# Nanobody variants against an aminopeptidase from Alphaproteobacteria

Target sequence: MMSKMDLIDPAQFPELRLLLWNRDATRPIGRDEAFELYERNWRHVAVDQLTLAESTLIEELKEEFGSGHMLTGPR

Starting nanobody (VHH), numbered sequentially along the chain: EVQLVESGGGLVQPGGSLRLSCAASGSTFKIIAMAWYRQAPGKGRELVAGIDGGGTITYADSVKGRFTISRDNAKNTLYLQMNSLRPEDTAVYYCAFFLWDLEINELSKYWGQGTLVTVSS

Backbone model:
Amino acid sequence: MMSKMDLIDPAQFPELRLLLWNRDATRPIGRDEAFELYERNWRHVAVDQLTLAESTLIEELKEEFGSGHMLTGPR
Amino acid sequence: EVQLVESGGGLVQPGGSLRLSCAASGSTFKIIAMAWYRQAPGKGRELVAGIDGGGTITYADSVKGRFTISRDNAKNTLYLQMNSLRPEDTAVYYCAFFLWDLEINELSKYWGQGTLVTVSS
Repeated sequence: MMSKMDLIDPAQFPELRLLLWNRDATRPIGRDEAFELYERNWRHVAVDQLTLAESTLIEELKEEFGSGHMLTGPR
Repeated sequence: EVQLVESGGGLVQPGGSLRLSCAASGSTFKIIAMAWYRQAPGKGRELVAGIDGGGTITYADSVKGRFTISRDNAKNTLYLQMNSLRPEDTAVYYCAFFLWDLEINELSKYWGQGTLVTVSS
């Protein structure tokens, strides 16, 4: 059973929004989907442009789905 | 390795002021964002104020107009000026730094040890 608390609004997170450039970035996505997007596309995330809110989200997702880490491989 | 050292807490009367400091030390990191959180007795930890690398500042509604966050980039130090303090501001205040560790190329979050602020008549 899916909970609405598992959804995030990508429009509030600039780097996540950019990772969804060919999709409607205003549609809520699952937190697990967001983690996968960050993890699979970490080389494209402009880390030095992260807002406080997006940095907080990424660290939360790492704890929820990655045991505090991302499996991003070499950059 | 990165260490955060907080200072400036204490006991103050309602209406008083305190200034908190949090200094980051270590090597091979880039500061991405910095924030103050607080945790009152029996409650969860909440954001008080934050500043990102571009200088965008956010405040919790409960502290707007009374608290001012600032930073000294040369000293890697974050400040919180707390004016017009109220009993409900009583809490342990924590700084948090979001750092990009240049050696492992990973975003990491670090917490300070906390500094107690007590506002009591």

All structures and changes in binding described here are computed predictions, not experimental observations.

## p.Lys30His/p.Ile32Leu

Both changes fall in the nanobody's CDR1. The starting design cannot be placed reliably on the target, so neither Lys30 nor Ile32 has an identifiable partner.

The variant is expected to be a weaker binder. Its placement is just as uncertain, leaving no contacts to explain the result. The starting design remains the template, the best design so far on which each new variant is built.

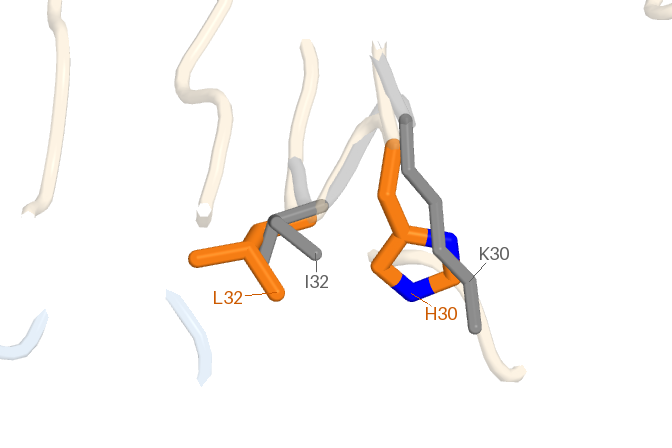
The p.Lys30His/p.Ile32Leu sites with the old binder laid onto the new pose, old side chains gray and new ones orange; target residues, blue in these close-ups, are too distant to appear. Each close-up shows one of several predicted models, with close polar atoms joined by dashes; the description keeps to bonds found in a majority of the models.

## p.Trp100Phe

This change trades the indole of CDR3 Trp100, which has no assignable contacts, for a smaller ring with no hydrogen-bond donor.

It is predicted to be beneficial. A well-defined complex emerges, with Phe100 resting against the target's Trp42 and Val47. The compact ring may fit this hydrophobic patch more easily than the indole. The variant becomes the template.

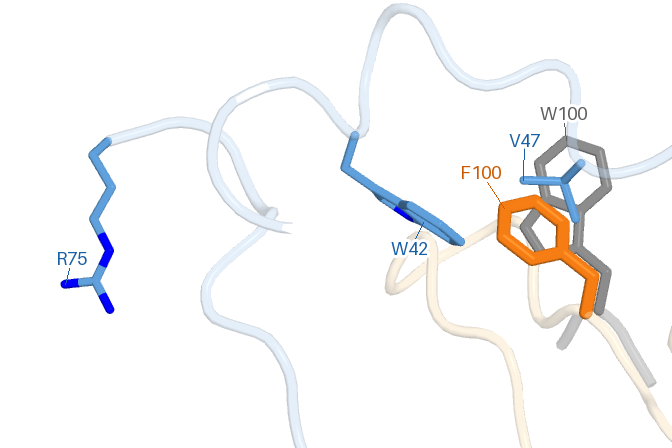
The p.Trp100Phe change with target Trp42, Val47 and Arg75.

## p.Gly50Tyr/p.Asn105Phe

Aromatic rings replace CDR2 Gly50, which grazes the target's Leu52, and CDR3 Asn105, which makes a backbone hydrogen bond to the target's Trp42.

A much weaker binder is expected, and the variant no longer settles into a reliable pose. A tyrosine could crowd target Leu52 where glycine left room, but either change may be responsible. Neither is kept.

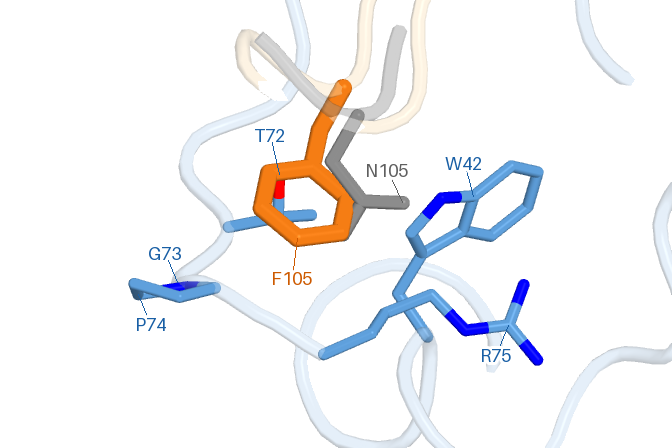
The p.Asn105Phe change with target Trp42 and Thr72 through Arg75.

## p.Ile32Tyr

In the template, CDR1 Ile32 makes a hydrophobic contact with the target's Val47. Tyrosine brings a longer, flatter side chain with a polar tip.

The change is predicted to be strongly deleterious. The complex becomes uncertain, so Tyr32 has no dependable contacts. Branched aliphatic side chains nest well together, and a rigid ring probably fits less well against that valine. Ile32 stays.

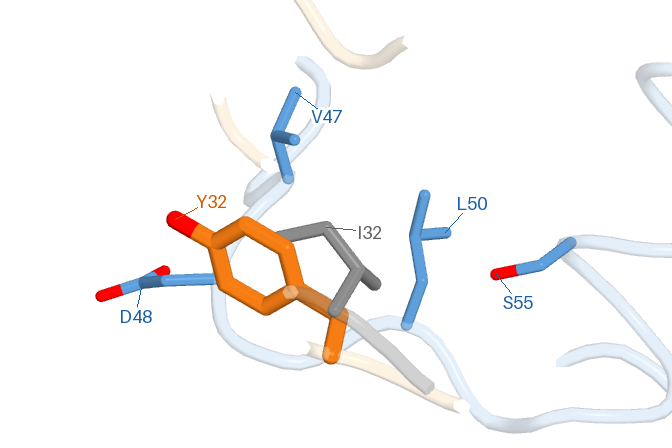
The p.Ile32Tyr change with target Val47, Asp48, Leu50 and Ser55.

## p.Leu107Tyr

CDR3 Leu107 lies along a target helix, touching Ser55, Ile58 and Glu59, while its backbone hydrogen-bonds to target Lys62.

With tyrosine here, the nanobody is expected to be a far weaker binder. No trustworthy pose remains. The larger ring plausibly cannot occupy leucine's space without pushing the loop off the helix. The template is unchanged.

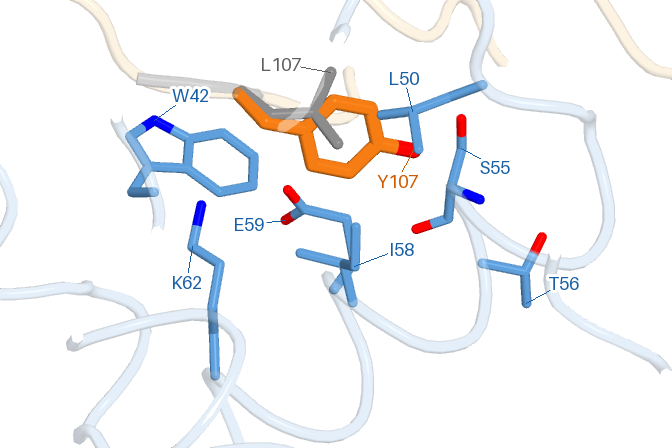
The p.Leu107Tyr variant laid onto the earlier design's pose, with target residues including Ser55, Ile58, Glu59 and Lys62.

## p.Ile32His

Histidine, smaller than tyrosine and polar within its ring, replaces the CDR1 isoleucine that contacts target Val47.

The prediction is strongly deleterious, and the nanobody again loses its defined position. Two rings of different sizes now give similar results, suggesting that this site prefers isoleucine's shape and nonpolar surface. Ile32 is retained.

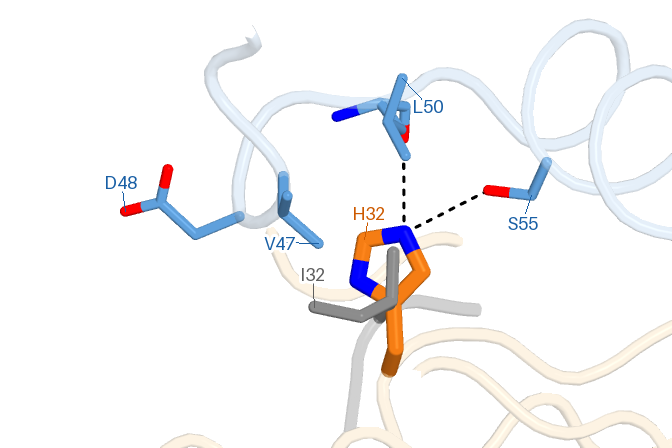
The p.Ile32His change with target Val47, Asp48, Leu50 and Ser55.

## p.Asp52Gly

The nanobody's Asp52, in CDR2, sits against Thr51 in a target loop. Glycine removes both the side chain and its negative charge.

This variant is expected to be a stronger binder. Gly52 only brushes target Leu50, Thr51 and Leu52, but the neighboring nanobody Gly53 gains a backbone-to-backbone hydrogen bond with target Leu50. Removing the aspartate probably lets the main chains approach closely enough to pair. The change is carried forward.

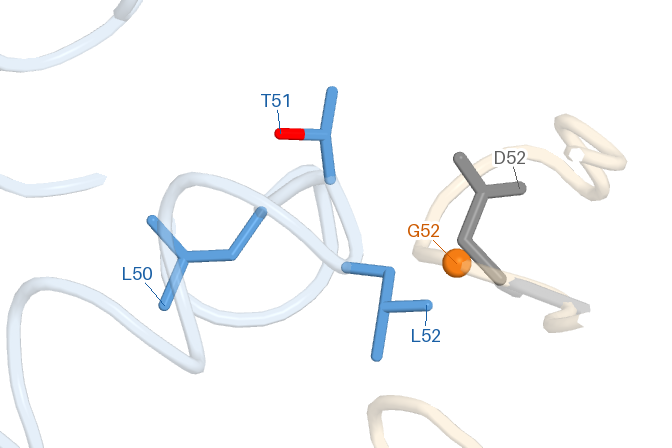
The p.Asp52Gly change with target Leu50, Thr51 and Leu52.

## p.Gly53Val

CDR2 Gly53, whose backbone now pairs with that of target Leu50, receives a beta-branched side chain.

The effect is predicted to be strongly deleterious. Val53 touches target Asp48 and Gln49, but the hydrogen bond to Leu50 is gone. Valine takes up more room and permits fewer backbone conformations than glycine, and either could disturb such a close approach. Gly53 stays in the template.

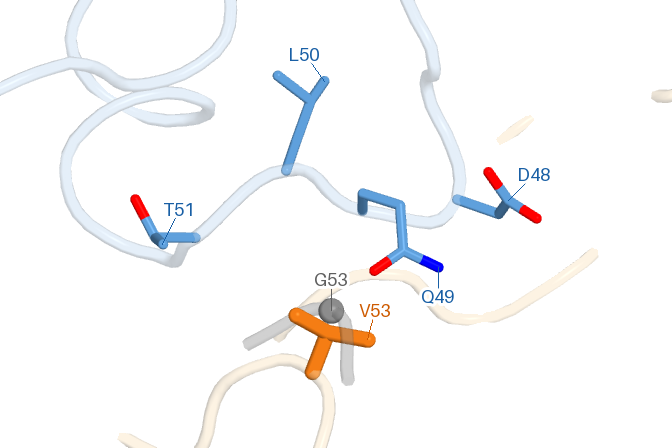
The p.Gly53Val change with target Asp48, Gln49, Leu50 and Thr51.

## p.Phe98Tyr/p.Glu106Arg

In CDR3, Phe98 lies across target Leu52, Ser55, Thr56 and Glu59, and Glu106 hydrogen-bonds to target His69. The first position gains a hydroxyl and the second reverses its charge.

Together they are expected to give a much weaker binder. Tyr98 keeps the ring's contacts and adds a hydrogen bond to target Thr56, whereas Arg106 finds no lasting partner. Nanobody Asn105 gains a hydrogen bond to target Trp42, and Phe100 loses touch with that residue. The charge reversal is a plausible cause, but the hydroxyl could also carry a cost. Both changes are dropped.

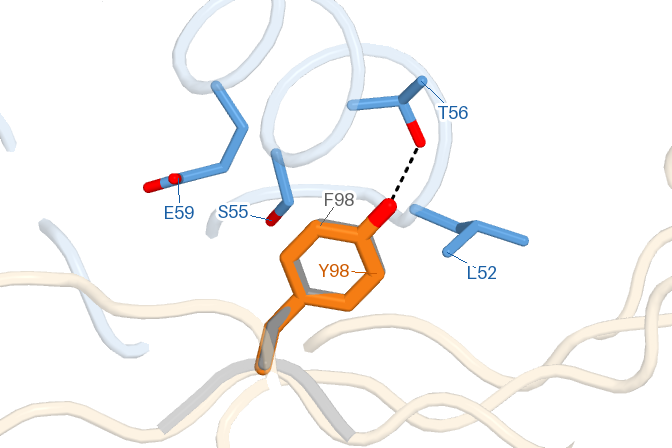
The p.Phe98Tyr change with target Leu52, Ser55, Thr56 and Glu59.

## p.Lys30Arg/p.Met34Thr

CDR1 Lys30 forms a salt bridge with target Asp48, while Met34 has no persistent contact with the target.

The pair is predicted to be beneficial. Arg30 keeps the salt bridge, and Thr34 likewise stays out of contact. Arginine's guanidinium may engage the carboxylate better, or threonine may adjust how CDR1 sits, but the unchanged contacts cannot distinguish these ideas. Both changes enter the template.

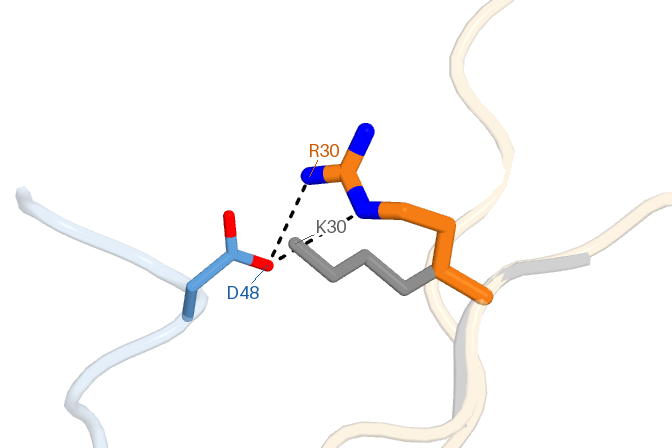
The p.Lys30Arg change with target Asp48.

## p.Leu107Trp

In the current template, CDR3 Leu107 touches target Ser55 and keeps its backbone hydrogen bond to target Lys62. Tryptophan greatly enlarges the side chain.

The variant is expected to be a far weaker binder. Trp107 spreads over target Trp42, Val47, Leu50, Ser55, Ile58 and Glu59, and nanobody Ile32 picks up target Asp48. However, the bond to Lys62 disappears, Phe100 leaves target Trp42 and Val47, and Asn105 loses its backbone bond to Trp42. The indole appears to win its contacts by displacing the rest of CDR3, consistent with the tyrosine result. Leu107 is kept.

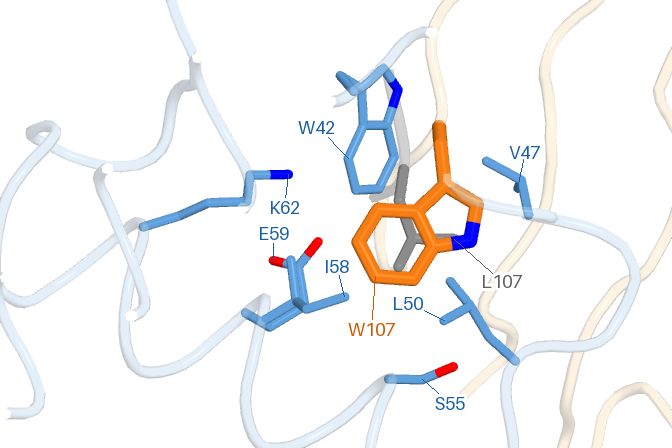
The p.Leu107Trp change with target residues including Trp42, Val47, Ile58 and Lys62.

## p.Gly53Arg

A long, flexible, positive side chain replaces CDR2 Gly53, the backbone partner of target Leu50.

The change is predicted to be deleterious. Arg53 leans on target Gln49 and Thr51 without forming a salt bridge to nearby Asp48. The backbone bond is lost, as is the contact between nanobody Phe100 and target Trp42. As with valine, a side chain seems to disrupt the close fit of the loop. The template stands.

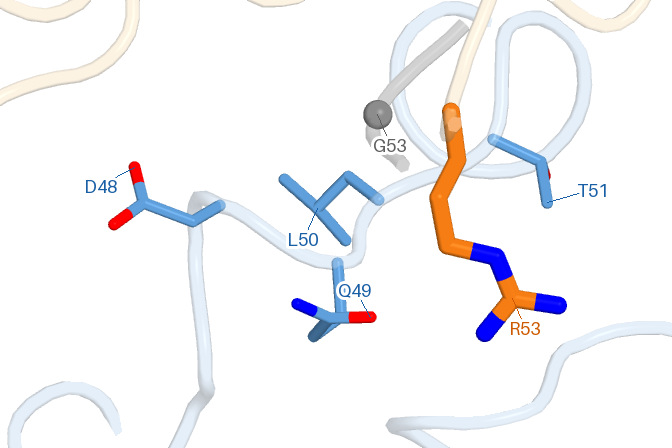
The p.Gly53Arg change with target Asp48, Gln49, Leu50 and Thr51.

## p.Phe98Arg

Arginine replaces the CDR3 phenyl ring that covers target Leu52, Ser55, Thr56 and Glu59.

A far weaker binder is expected, and the complex can no longer be modelled with confidence. Although arginine could in principle pair with target Glu59, this stretch of helix probably needs a flat, nonpolar cover more than a countercharge. Phe98 remains.

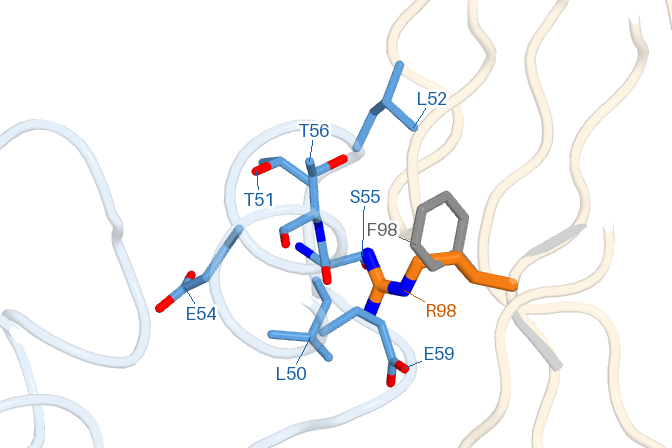
The p.Phe98Arg variant laid onto the earlier design's pose, with target residues including Leu52, Ser55, Thr56 and Glu59.

## p.Gly53Ser

Serine adds a small polar side chain at CDR2 Gly53, where the main chain bonds to target Leu50.

This is predicted to be deleterious. Yet Ser53 preserves the backbone pairing, touches target Gln49, and adds hydrogen bonds to the main chain of target Asp48, Gln49 and Leu50. The contacts do not explain the decline, and loss of the pairing cannot account for every result at this position. The loop may need a conformation that glycine adopts most easily, so Gly53 stays.

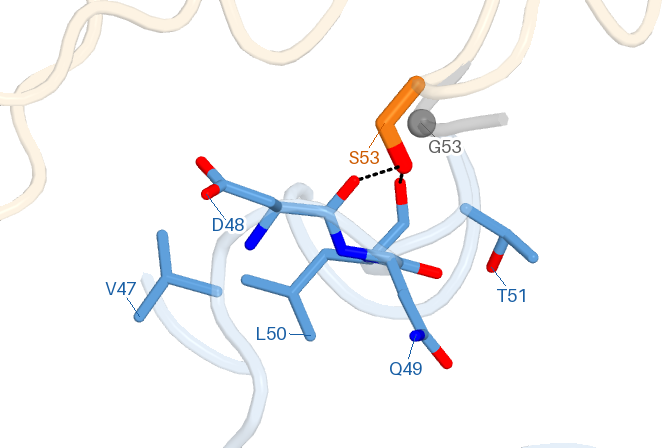
The p.Gly53Ser change with target Val47 through Thr51.

## p.Asn105Leu/p.Glu106Gln

CDR3 Asn105 hydrogen-bonds through its backbone to target Trp42. Its neighbor Glu106 forms a salt bridge with target Lys62 and a hydrogen bond with target His69.

The combination is predicted to be about neutral. Leu105 retains the backbone bond, which needs no particular side chain. Gln106 exchanges the glutamate's interactions for a hydrogen bond to the backbone of target Met70, and nanobody Phe100 loses contact with target Trp42. Gains and losses may cancel, suggesting that the salt bridge is replaceable. The template keeps Asn105 and Glu106.

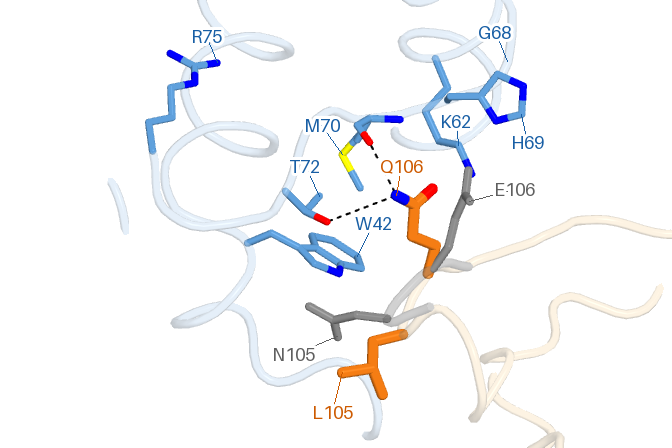
The p.Asn105Leu/p.Glu106Gln changes with target residues including Trp42, Lys62, His69 and Met70.

## p.Asp101Ser/p.Leu102Ser

Serines replace acidic Asp101 and hydrophobic Leu102 in CDR3, neither of which holds a steady contact with the target.

The variant is expected to be a stronger binder. The serines make no lasting contacts either, but nanobody Asn105 gains another hydrogen bond to target Trp42 as Phe100 loses touch with it. The effect is probably indirect, perhaps through the loop's conformation, and cannot be assigned to one serine. Both changes are kept.

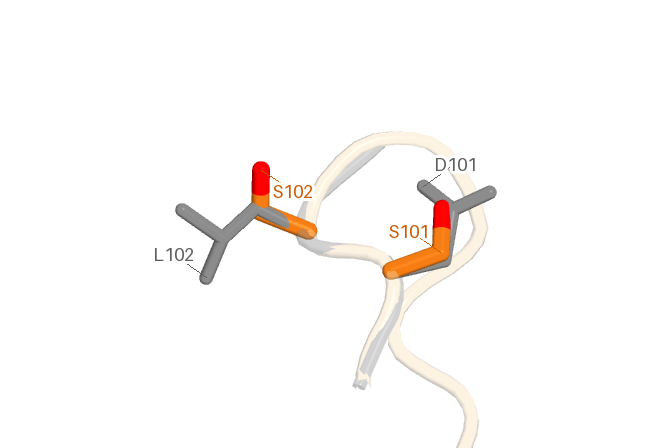
The p.Asp101Ser/p.Leu102Ser changes, with no target residue near enough to be drawn.

## The resulting design

The best design overall carries p.Lys30Arg/p.Met34Thr/p.Asp52Gly/p.Trp100Phe/p.Asp101Ser/p.Leu102Ser. It is expected to be a much stronger binder than the starting nanobody, and its interface is modelled with confidence.

Its sequence is: EVQLVESGGGLVQPGGSLRLSCAASGSTFRIIATAWYRQAPGKGRELVAGIGGGGTITYADSVKGRFTISRDNAKNTLYLQMNSLRPEDTAVYYCAFFLFSSEINELSKYWGQGTLVTVSS

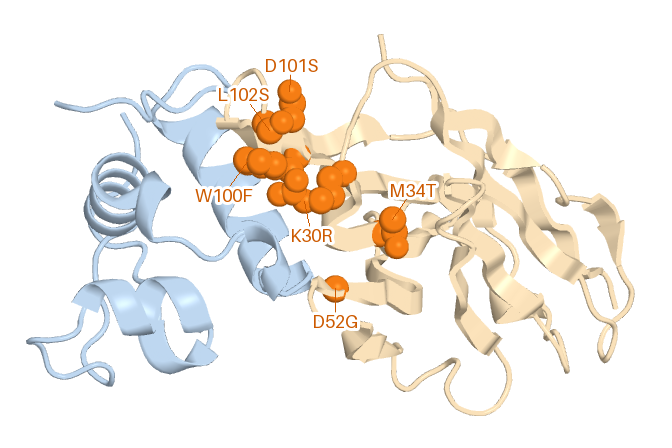
The whole final complex, target pale blue and nanobody pale orange, with side chains that differ from the start as orange spheres.

## What this target wants from a binder

The predictions favor closely fitted nonpolar side chains. Nanobody Phe98 covers the helix from target Leu52 to Glu59, with Ala33, Ala35 and framework Leu47 also enclosing that leucine. Ile32 and Phe100 meet target Val47. Leu107 touches target Trp42, Ser55 and Glu59 while its backbone bonds to Lys62, and nanobody Lys109 also rests against Glu59.

In CDR2, they favor glycines at positions 52 and 53, which appear to allow backbone pairing with target Leu50. Around this core, nanobody Arg30 pairs with target Asp48, Asn105 bonds to Trp42, and Glu106 engages Lys62 and His69, although leucine and glutamine are tolerated together at 105 and 106. Away from direct contact, the serine pair at 101 and 102 is favored, and Thr34 is supported only in combination with Arg30.

The changes to avoid, on these predictions, are polar rings at nanobody position 32, large aromatics at 107, arginine at 98, and side chains at 53, even one as small as serine. Tyrosine at 50 or 98, phenylalanine at 105 and arginine at 106 are suspect, but were tried only in pairs. Extra contacts alone are a poor guide here, since several variants add them and are still expected to be weaker binders.